# Designing a minibinder for an Amycolatopsis L,D-transpeptidase

The target is an L,D-transpeptidase from Amycolatopsis, and the binder is a 69-residue minibinder. Every structure and every ranking below comes from computation; nothing here has been measured in an assay.

Target sequence: MTTAPPPSSVSSAPKPTTSTPKKTTTTPKKTTTKPAASPAVPCTVTEGACVDISAKKAWLLSGGKVVYGPVSITTGRKGYPTPAGTFNVLYKEKMHYSKEFDDAEMPNSVFFYPGDAFHTGSLSTPSHGCVHLSSSASLKFFNTLGVGDPVQVVP

Starting binder sequence: QRVRVSEELIEEILRFMREQFKGFPFTDKMLRELREALEKLRREGKEYTKNEAISEAFRIWYEKNDFPQ

The predicted pose of the binder on its target:
């Protein structure tokens, strides 16, 4: 009486590329295929913040490594999209009041585009372009990101 | 490296803002008010990095206004 051995192949996510330290930096051709370059994080920046709109996730990066995240986010609603691209932190304000929305609170605001910031907000209701984070995540983003740090937003 | 805000730095910052954020609808009024904030920093004579001057200009702008979203 013999039972077949269980299959034990686990084809989880690729582990790749986190890092052989030095030499692999100069392959311009590979930069056109983002998944091959950074399978755990969909961004190409090595510092700052990464936002994946379609996955509804964000991360903080330093030295090419994830130092915080993934965390859940919401972003702009239809008609008011969060801009995709690579930007830099422009301005930070611990509590920002949006004059356009009747002095609505925007705790831990980190602006990366003139009308859009990371801030504490609903994770279930789309914004008008800002990146909503939980209270704890927005505090971590606020305390970690500095003016000038990259912010990459991928669709 | 911190420097005093000069006329040349102000023009550089304003040009960079237009180029960096081409999709953002900067009005002439918004750009004039950002310039006025930078001119205020210039008159105060304090030293800034470029990023610090940009951040302080936005702080001054947001005290009175909001960017459209």
């Amino acid at each position: 009486m013999t039972t077949a051995p269980p299959p034990s192949s686990v084809s989880s996510a690729p582990k790749p590329t986190t890092s052989t330290p030095k030499k692999t930096t100069t392959t311009p051709k590979k930069t056109t295929t983002k998944p091959a370059a950074s399978p755990a994080v969909p961004c190409t920046v090595t510092e700052g913040a990464c936002v994946d709109i379609s996955a509804k996730k964000a991360w903080l990066l330093s030295g090419g490594k994830v130092v915080y995240g993934p965390v859940s986010i919401t972003t702009g609603r239809k008609g008011y999209p969060t801009p995709a691209g690579t930007f830099n932190v422009l301005y930070k304000e611990k509590m920002h009041y949006s004059k356009e929305f009747d002095d609505a609170e925007m705790p831990n605001s980190v602006f990366f585009y003139p009308g859009d910031a990371f801030h504490t907000g609903s994770l279930s209701t789309p914004s008008h372009g800002c990146v909503h984070l939980s209270s704890s995540a927005s505090l971590k983003f606020f305390n970690t990101l500095g003016v000038g740090d990259p912010v990459q937003v991928v669709p | 490296q911190r420097v005093r805000v000069s006329e040349e730095l102000i023009e550089e910052i304003l040009r960079f803002m237009r180029e960096q954020f081409k999709g953002f609808p900067f009005t002439d009024k918004m750009l004039r008010e950002l310039r006025e904030a930078l001119e205020k920093l210039r008159r105060e004579g304090k030293e800034y990095t470029k990023n610090e001057a940009i951040s302080e200009a936005f702080r001054i702008w947001y005290e009175k206004n909001d960017f459209p979203q």

## Helix 1, loop position 23 and helix 3

The starting design is the reference for the first candidate, which carries three substitutions: M to W at position 17 in helix 1, G to D at position 23 in a loop, and R to K at position 59 in helix 3. In the reference, M17 has no steady contact with the target, G23 only grazes target Y113, and R59 lies against target Y91.

The candidate ranks better and becomes the new reference. W17 now brushes target P114, D23 still grazes Y113, and K59 keeps its place against Y91. Lysine probably serves at 59 because it retains arginine's positive charge in a slightly smaller side chain. The three changes came together, so none can claim the gain.

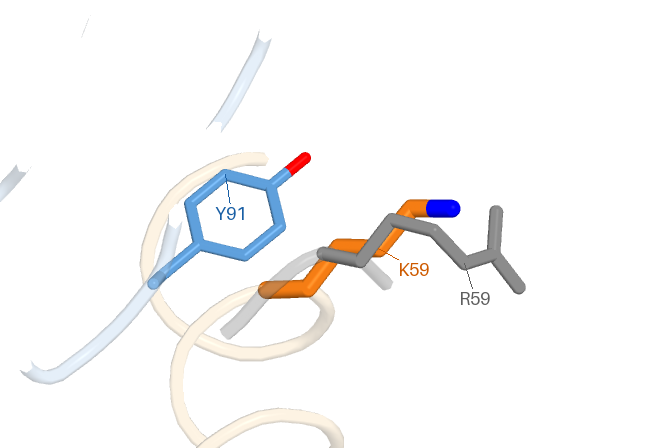
R to K at position 59 beside target Y91, with the old side chain in gray, the new one in orange and the target in blue. In every panel, a dashed line is a polar contact in that particular model; a bond that most other predictions lack is treated as absent in the text.

The next candidate makes one substitution, D to I at position 23. The aspartate sits in the loop after helix 1 and makes only slight contact with target Y113.

The change is predicted to be severely damaging, and the reference stands. The model does not settle on a placement for I23 that can be trusted. A likely reason is that isoleucine trades a charged side chain for a greasy one where the target offers little to cover it.

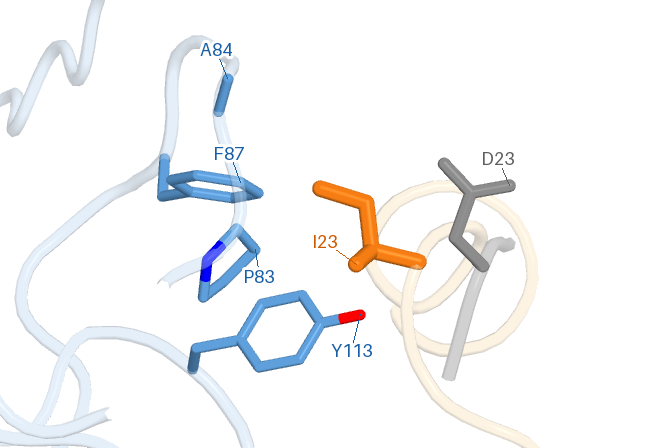
D to I at position 23, laid onto the earlier design's pose, near target P83, A84, F87 and Y113.

Two substitutions follow: G to N at position 45, in a loop with no steady target contact, and W to F at position 61 in helix 3, where the tryptophan rests against target P114.

By the score this pair is superior, and it becomes the reference. N45 still makes no steady contact, and F61 merely skims P114. Nearby, binder N51 regains contact with target V147, Y62 with Y91, and D66 a hydrogen bond to S98, while S55 loses a hydrogen bond to the backbone of L90. Perhaps the smaller ring at 61 gives its neighbors room, though the share owed to N45 is unknown.

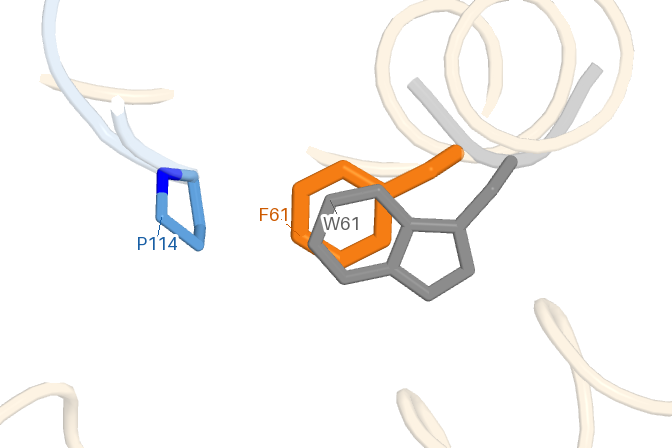
W to F at position 61 near target P114, with the old binder laid onto the new pose.

## Loop position 21, helix 3 and the D66 loop

This candidate combines F to Y at position 21, N to Y at position 51 and S to A at position 55. In the reference, loop residue F21 nestles against target L90, Y113 and P114. On helix 3, N51 touches V147 and its side chain hydrogen-bonds to that residue's backbone, while S55 also meets V147.

The modelled interface deteriorates sharply, so the reference is kept. Curiously, Y21 gains contacts, reaching F87 and hydrogen-bonding to the backbone of N88 and F112. Y51 touches V147 and G148, and A55 stays on V147. Elsewhere, D66 loses its hydrogen bonds to S98, K99 and E100, which may be part of the cost. The trio does not show which substitution is to blame.

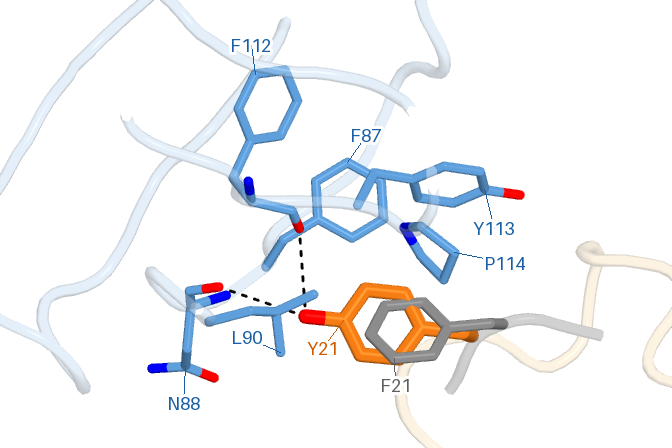
F to Y at position 21 among target F87, N88, L90, F112, Y113 and P114.

Next come Q to L at position 20, K to S at position 50 and D to K at position 66. Q20, in helix 1, grazes target T86 and F87; K50, in helix 3, touches nothing steadily. D66, in the loop after helix 3, hydrogen-bonds through its side chain to S98 and to the backbone of K99 and E100, despite sitting near the like charge of E100.

The candidate ranks far worse and is dropped. L20 gains a firmer contact with F87 and S50 remains without one, but K66 keeps only contact with K99. Two positive charges now sit side by side there, a plausible penalty, although the other two changes cannot be cleared.

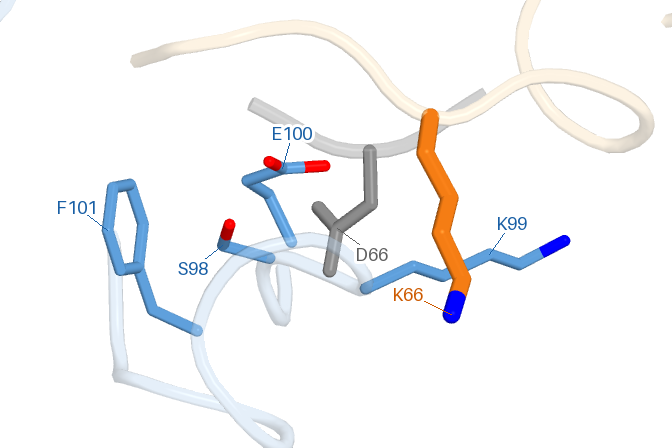
D to K at position 66 beside target S98, K99, E100 and F101.

The following candidate pairs F to Q at position 24 with Q to R at position 69. In its loop, F24 lies against target Y113 and P114, and its backbone hydrogen-bonds to Y113. Q69, at the binder's end, touches F101 and M106 and shares a backbone-to-backbone hydrogen bond with H128.

The pair is much inferior by the score, leaving the reference unchanged. Neither new side chain receives a reliable placement. Glutamine lacks the greasy ring that phenylalanine offers Y113 and P114, which may matter here, but the pair leaves the blame unassigned.

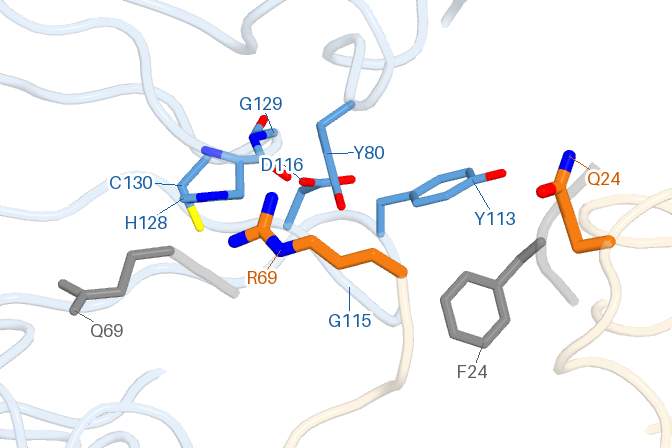
Q to R at position 69 and F to Q at position 24, laid onto the earlier design's pose, with target Y80, Y113, G115, D116, H128, G129 and C130.

Another triple substitutes D to P at position 23, N to V at position 51 and D to S at position 66. D23 grazes target Y113, N51 holds V147 by contact and a side-chain hydrogen bond to its backbone, and D66 bonds to S98, K99 and E100.

This combination is predicted to be heavily damaging and is not carried forward. None of the three new residues has a dependable position in the model. Valine has no polar side-chain group to replace N51's hydrogen bond, one possible factor among three changes.

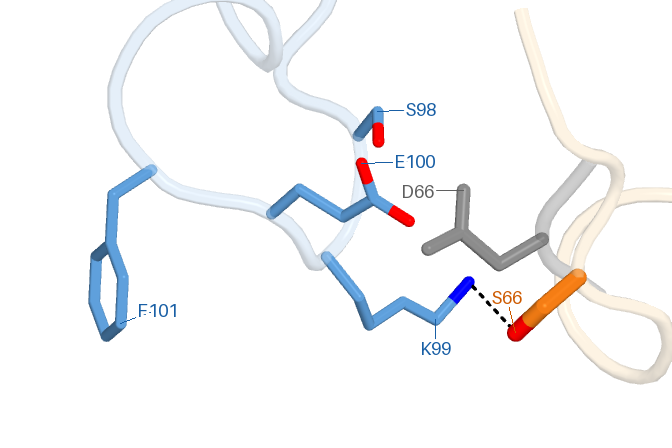
D to S at position 66 beside target S98, K99, E100 and F101.

## Helix 3 beside L90 and P114

Two helix 3 substitutions come next: F to Y at position 58 and F to L at position 61. F58 presses on target L90, while F61 makes only passing contact with P114.

The interface is modelled as far worse, and the reference holds. Y58 actually reaches more of the target, touching L90, Y91, F111 and P114 and hydrogen-bonding to the backbone of G115, whereas L61 has no steady contact. Meanwhile F26 loses P114 and Y62 loses Y91. The larger, more polar tyrosine may push its neighbors aside, but the change at 61 is mixed in.

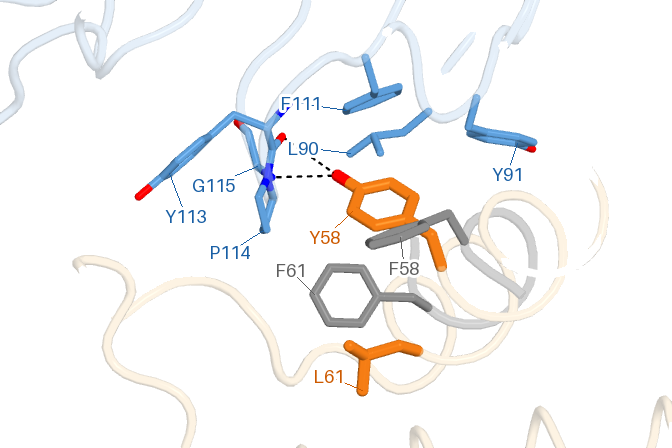
F to Y at position 58 and F to L at position 61 near target L90, Y91, F111, Y113, P114 and G115.

The next set is F to Y at position 21, F to N at position 24 and F to W at position 58. All three phenylalanines meet the target: F21 at L90, Y113 and P114, F24 at Y113 and P114, and F58 at L90.

It ranks far below the reference, which remains in place. The model cannot place any of the three replacements with confidence. Asparagine's small polar side chain is a poor stand-in for a ring facing Y113 and P114, which may contribute, but the substitutions are not separated.

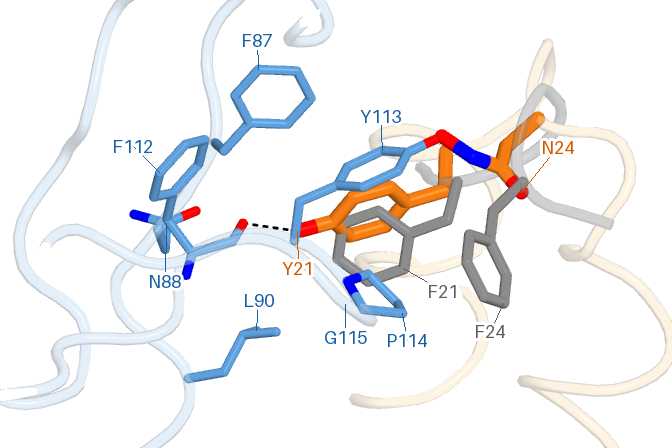
F to Y at position 21 and F to N at position 24 with target F87, N88, L90, F112, Y113, P114 and G115.

Now D to L at position 23 is joined by I to P at position 54. D23 skims target Y113 from its loop; I54, within helix 3, lightly touches L90.

The outcome is a steep predicted loss, so neither change is kept. Neither residue gains a trustworthy placement. Proline generally fits poorly inside a helix, a likely problem at 54, though leucine at 23 may also hurt.

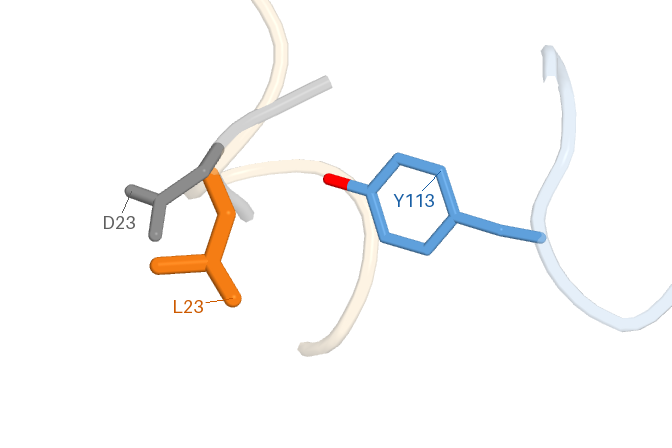
D to L at position 23, laid onto the earlier design's pose, near target Y113.

## The loops around Y113 and P114

A single substitution, F to L at position 24, tests the loop residue that lies against target Y113 and P114 and hydrogen-bonds to Y113 through its backbone.

The candidate ranks worse, though not drastically, and the reference stays. L24 still touches Y113 and P114, but the backbone hydrogen bond is gone. M30 picks up P114 as F26 lets it go. Leucine is greasy but not aromatic, so the missing ring may explain the decline.

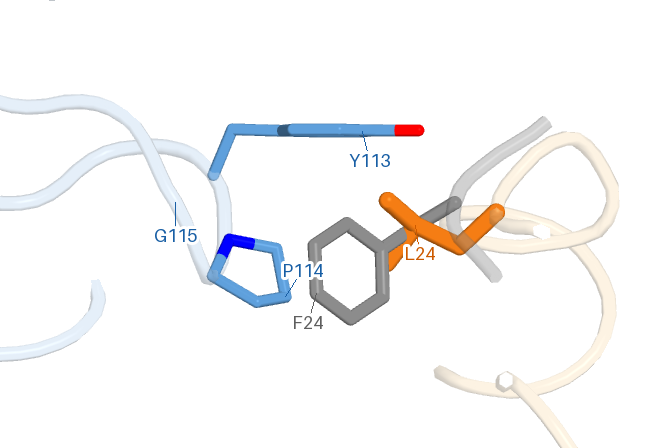
F to L at position 24 beside target Y113, P114 and G115.

Three more substitutions arrive together: F to L at position 16, F to H at position 67 and Q to N at position 69. F16, in helix 1, has no steady target contact. F67 lies on target G115, and Q69 holds F101, M106 and H128.

By the score the result is inferior, and the reference is retained. L16 remains without contact, H67 only grazes E100, and N69 swaps its old partners for a backbone-to-backbone hydrogen bond with G115. Histidine is more polar than phenylalanine, which may weaken the fit at 67, but the result belongs to the group.

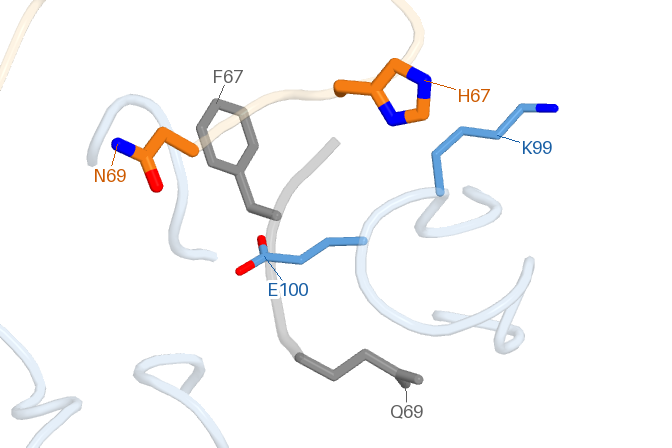
Q to N at position 69 and F to H at position 67 near target K99 and E100, with the old binder laid onto the new pose.

One substitution in helix 1 follows, E to L at position 12. The glutamate has no steady contact with the target.

Even so, the change is predicted to be strongly damaging, and E12 is kept. L12 has no steady contact either, so the interface offers no explanation. Losing a charge may instead affect the binder itself.

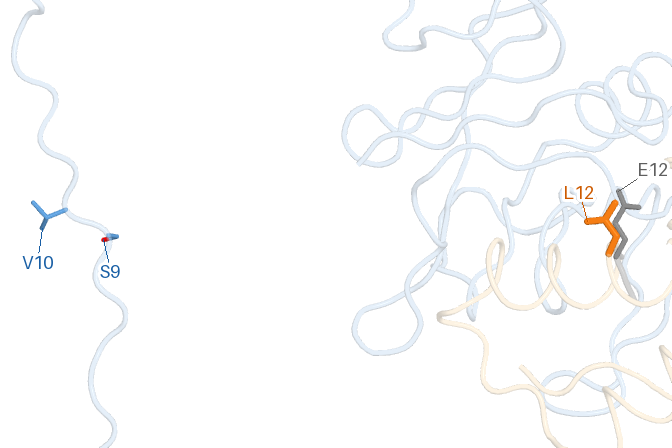
E to L at position 12 with target S9 and V10.

Next are F to Y at position 16, F to W at position 61 and D to G at position 66. F16 has no steady contact, F61 brushes target P114, and D66 hydrogen-bonds to S98 and the backbone of K99 and E100.

The combination ranks worse and goes no further. Y16 gains a hydrogen bond to N88 and W17 settles on P114, but W61 has no steady contact and G66 barely reaches K99 and E100. N51 also loses V147, and Y62 loses Y91. Glycine has no side chain with which to replace D66's hydrogen bonds, a probable but unisolated cost.

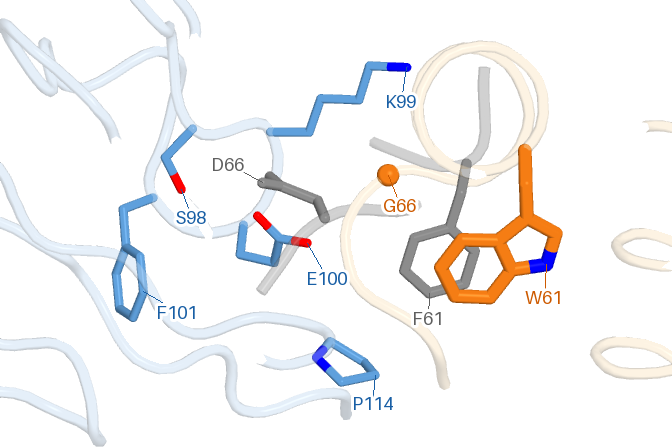
D to G at position 66 and F to W at position 61 with target S98, K99, E100, F101 and P114.

## Loop position 21 and helix 1

Here F to L at position 16 is combined with F to W at position 21 and N to D at position 51. F16 makes no steady contact, F21 sits on target L90, Y113 and P114, and N51 grips V147.

The modelled interface is far poorer, and the reference survives. W21 keeps all three of F21's contacts and L16 still has none, while D51 only grazes V147 and G148. The weakened hold at 51, where a negative charge replaces a neutral side chain, may be involved.

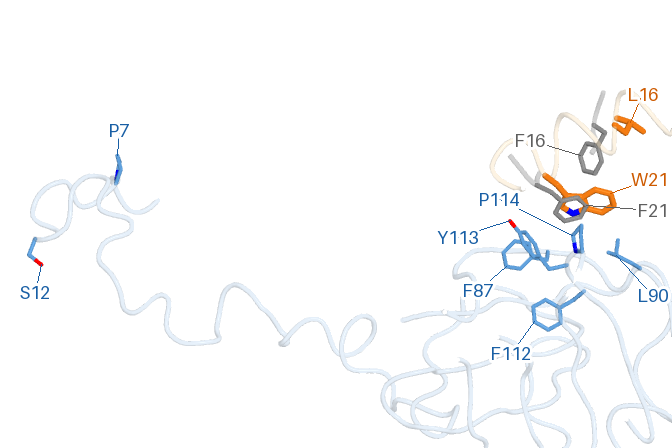
F to W at position 21 and F to L at position 16 with target P7, S12, F87, L90, F112, Y113 and P114.

Position 21 is then changed alone, from F to H. The phenylalanine lies against target L90, Y113 and P114.

Histidine proves severely damaging in the prediction, so F21 remains. The model finds no convincing placement for it. A more polar ring probably suits this largely greasy patch less well.

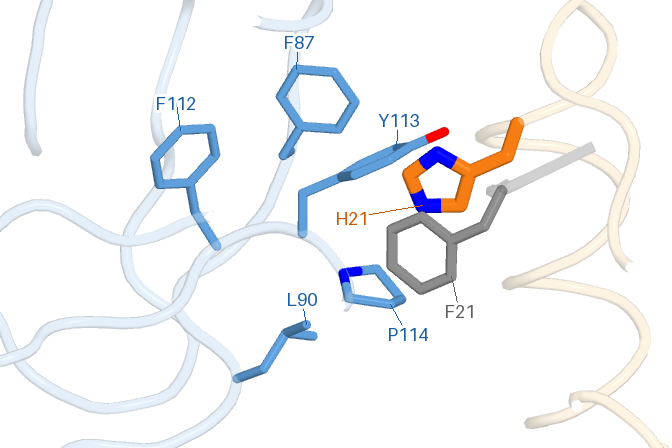
F to H at position 21 near target F87, L90, F112, Y113 and P114.

Another triple brings F to L at position 16, Q to R at position 20 and E to D at position 63. F16 has no steady contact, Q20 grazes target T86 and F87, and E63, in helix 3, lightly meets K99.

The group ranks far worse and is set aside. Yet R20 gains a hydrogen bond to N88, and D63 one from its backbone to K99; L16 still touches nothing steadily. These contacts do not account for the drop.

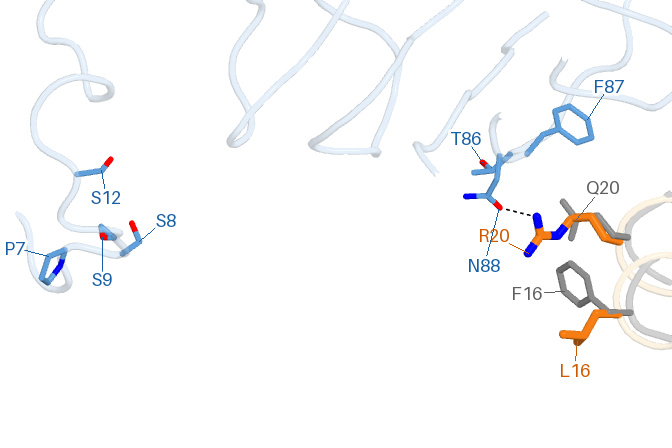
Q to R at position 20 and F to L at position 16 with target P7, S8, S9, S12, T86, F87 and N88.

## Loop position 24

F to Q at position 24 returns, this time alone. F24 still covers target Y113 and P114, with a backbone hydrogen bond to Y113.

The prediction is again far worse, and the reference is unchanged. Q24 has no reliable placement. With no partner substitution to share the blame, the loss points to glutamine itself, likely because it is polar and has no ring.

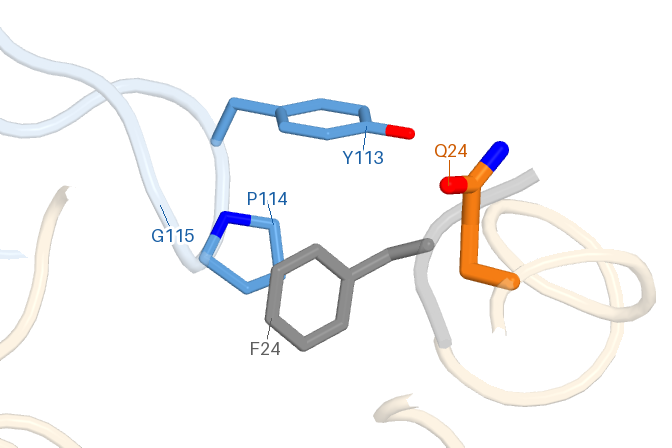
F to Q at position 24, laid onto the earlier design's pose, near target Y113, P114 and G115.

The same residue is next changed from F to Y, again alone, with the same contacts at stake.

This substitution is predicted to be advantageous and is carried forward. Y24 stays against Y113 and P114 but loses the backbone hydrogen bond, so that bond is evidently not essential to a good ranking. Y62 gains a hydrogen bond to the backbone of G115, and Q69 one from its backbone to E100; D66 gives up S98. Tyrosine probably works because it keeps the aromatic ring.

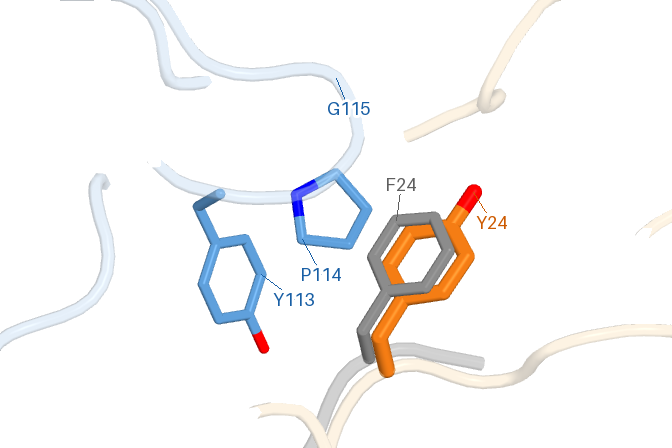
F to Y at position 24 beside target Y113, P114 and G115.

That candidate is the overall best, ranking far better than the starting design. It carries W17, D23, Y24, N45, K59 and F61.

Best binder sequence: QRVRVSEELIEEILRFWREQFKDYPFTDKMLRELREALEKLRRENKEYTKNEAISEAFKIFYEKNDFPQ

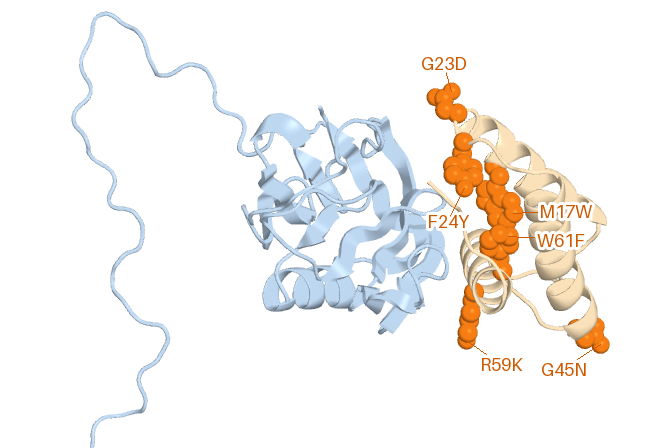
The whole complex, with the target in pale blue, the binder in pale orange and the side chains that differ from the start as orange spheres.

## What this target wants from a binder

The predictions favor an aromatic cluster over target L90, Y113 and P114. Position 24 gives the clearest lesson: tyrosine ranks above phenylalanine, leucine falls behind, and glutamine fails badly. At 21, phenylalanine is favored and histidine should be avoided; tyrosine and tryptophan also did poorly, but only alongside other changes. Phenylalanine likewise looks best at 58 and 61, with the same caution.

Helix 3 supplies the other main surface. Y62, never varied, meets Y91, H96 and F111, while K59 lies on Y91. N51 reaches V147, and its tyrosine, valine and aspartate replacements all came in losing combinations.

In the loop after helix 3, aspartate at 66 is favored for its hydrogen bonds to the backbone of K99 and E100. Lysine, serine and glycine all fared worse, though never alone. Position 23 makes little contact, yet isoleucine there is costly, so a greasy side chain is best avoided. Finally, E12 is worth keeping: a residue away from the interface can still matter, and extra contacts alone do not promise a better ranking.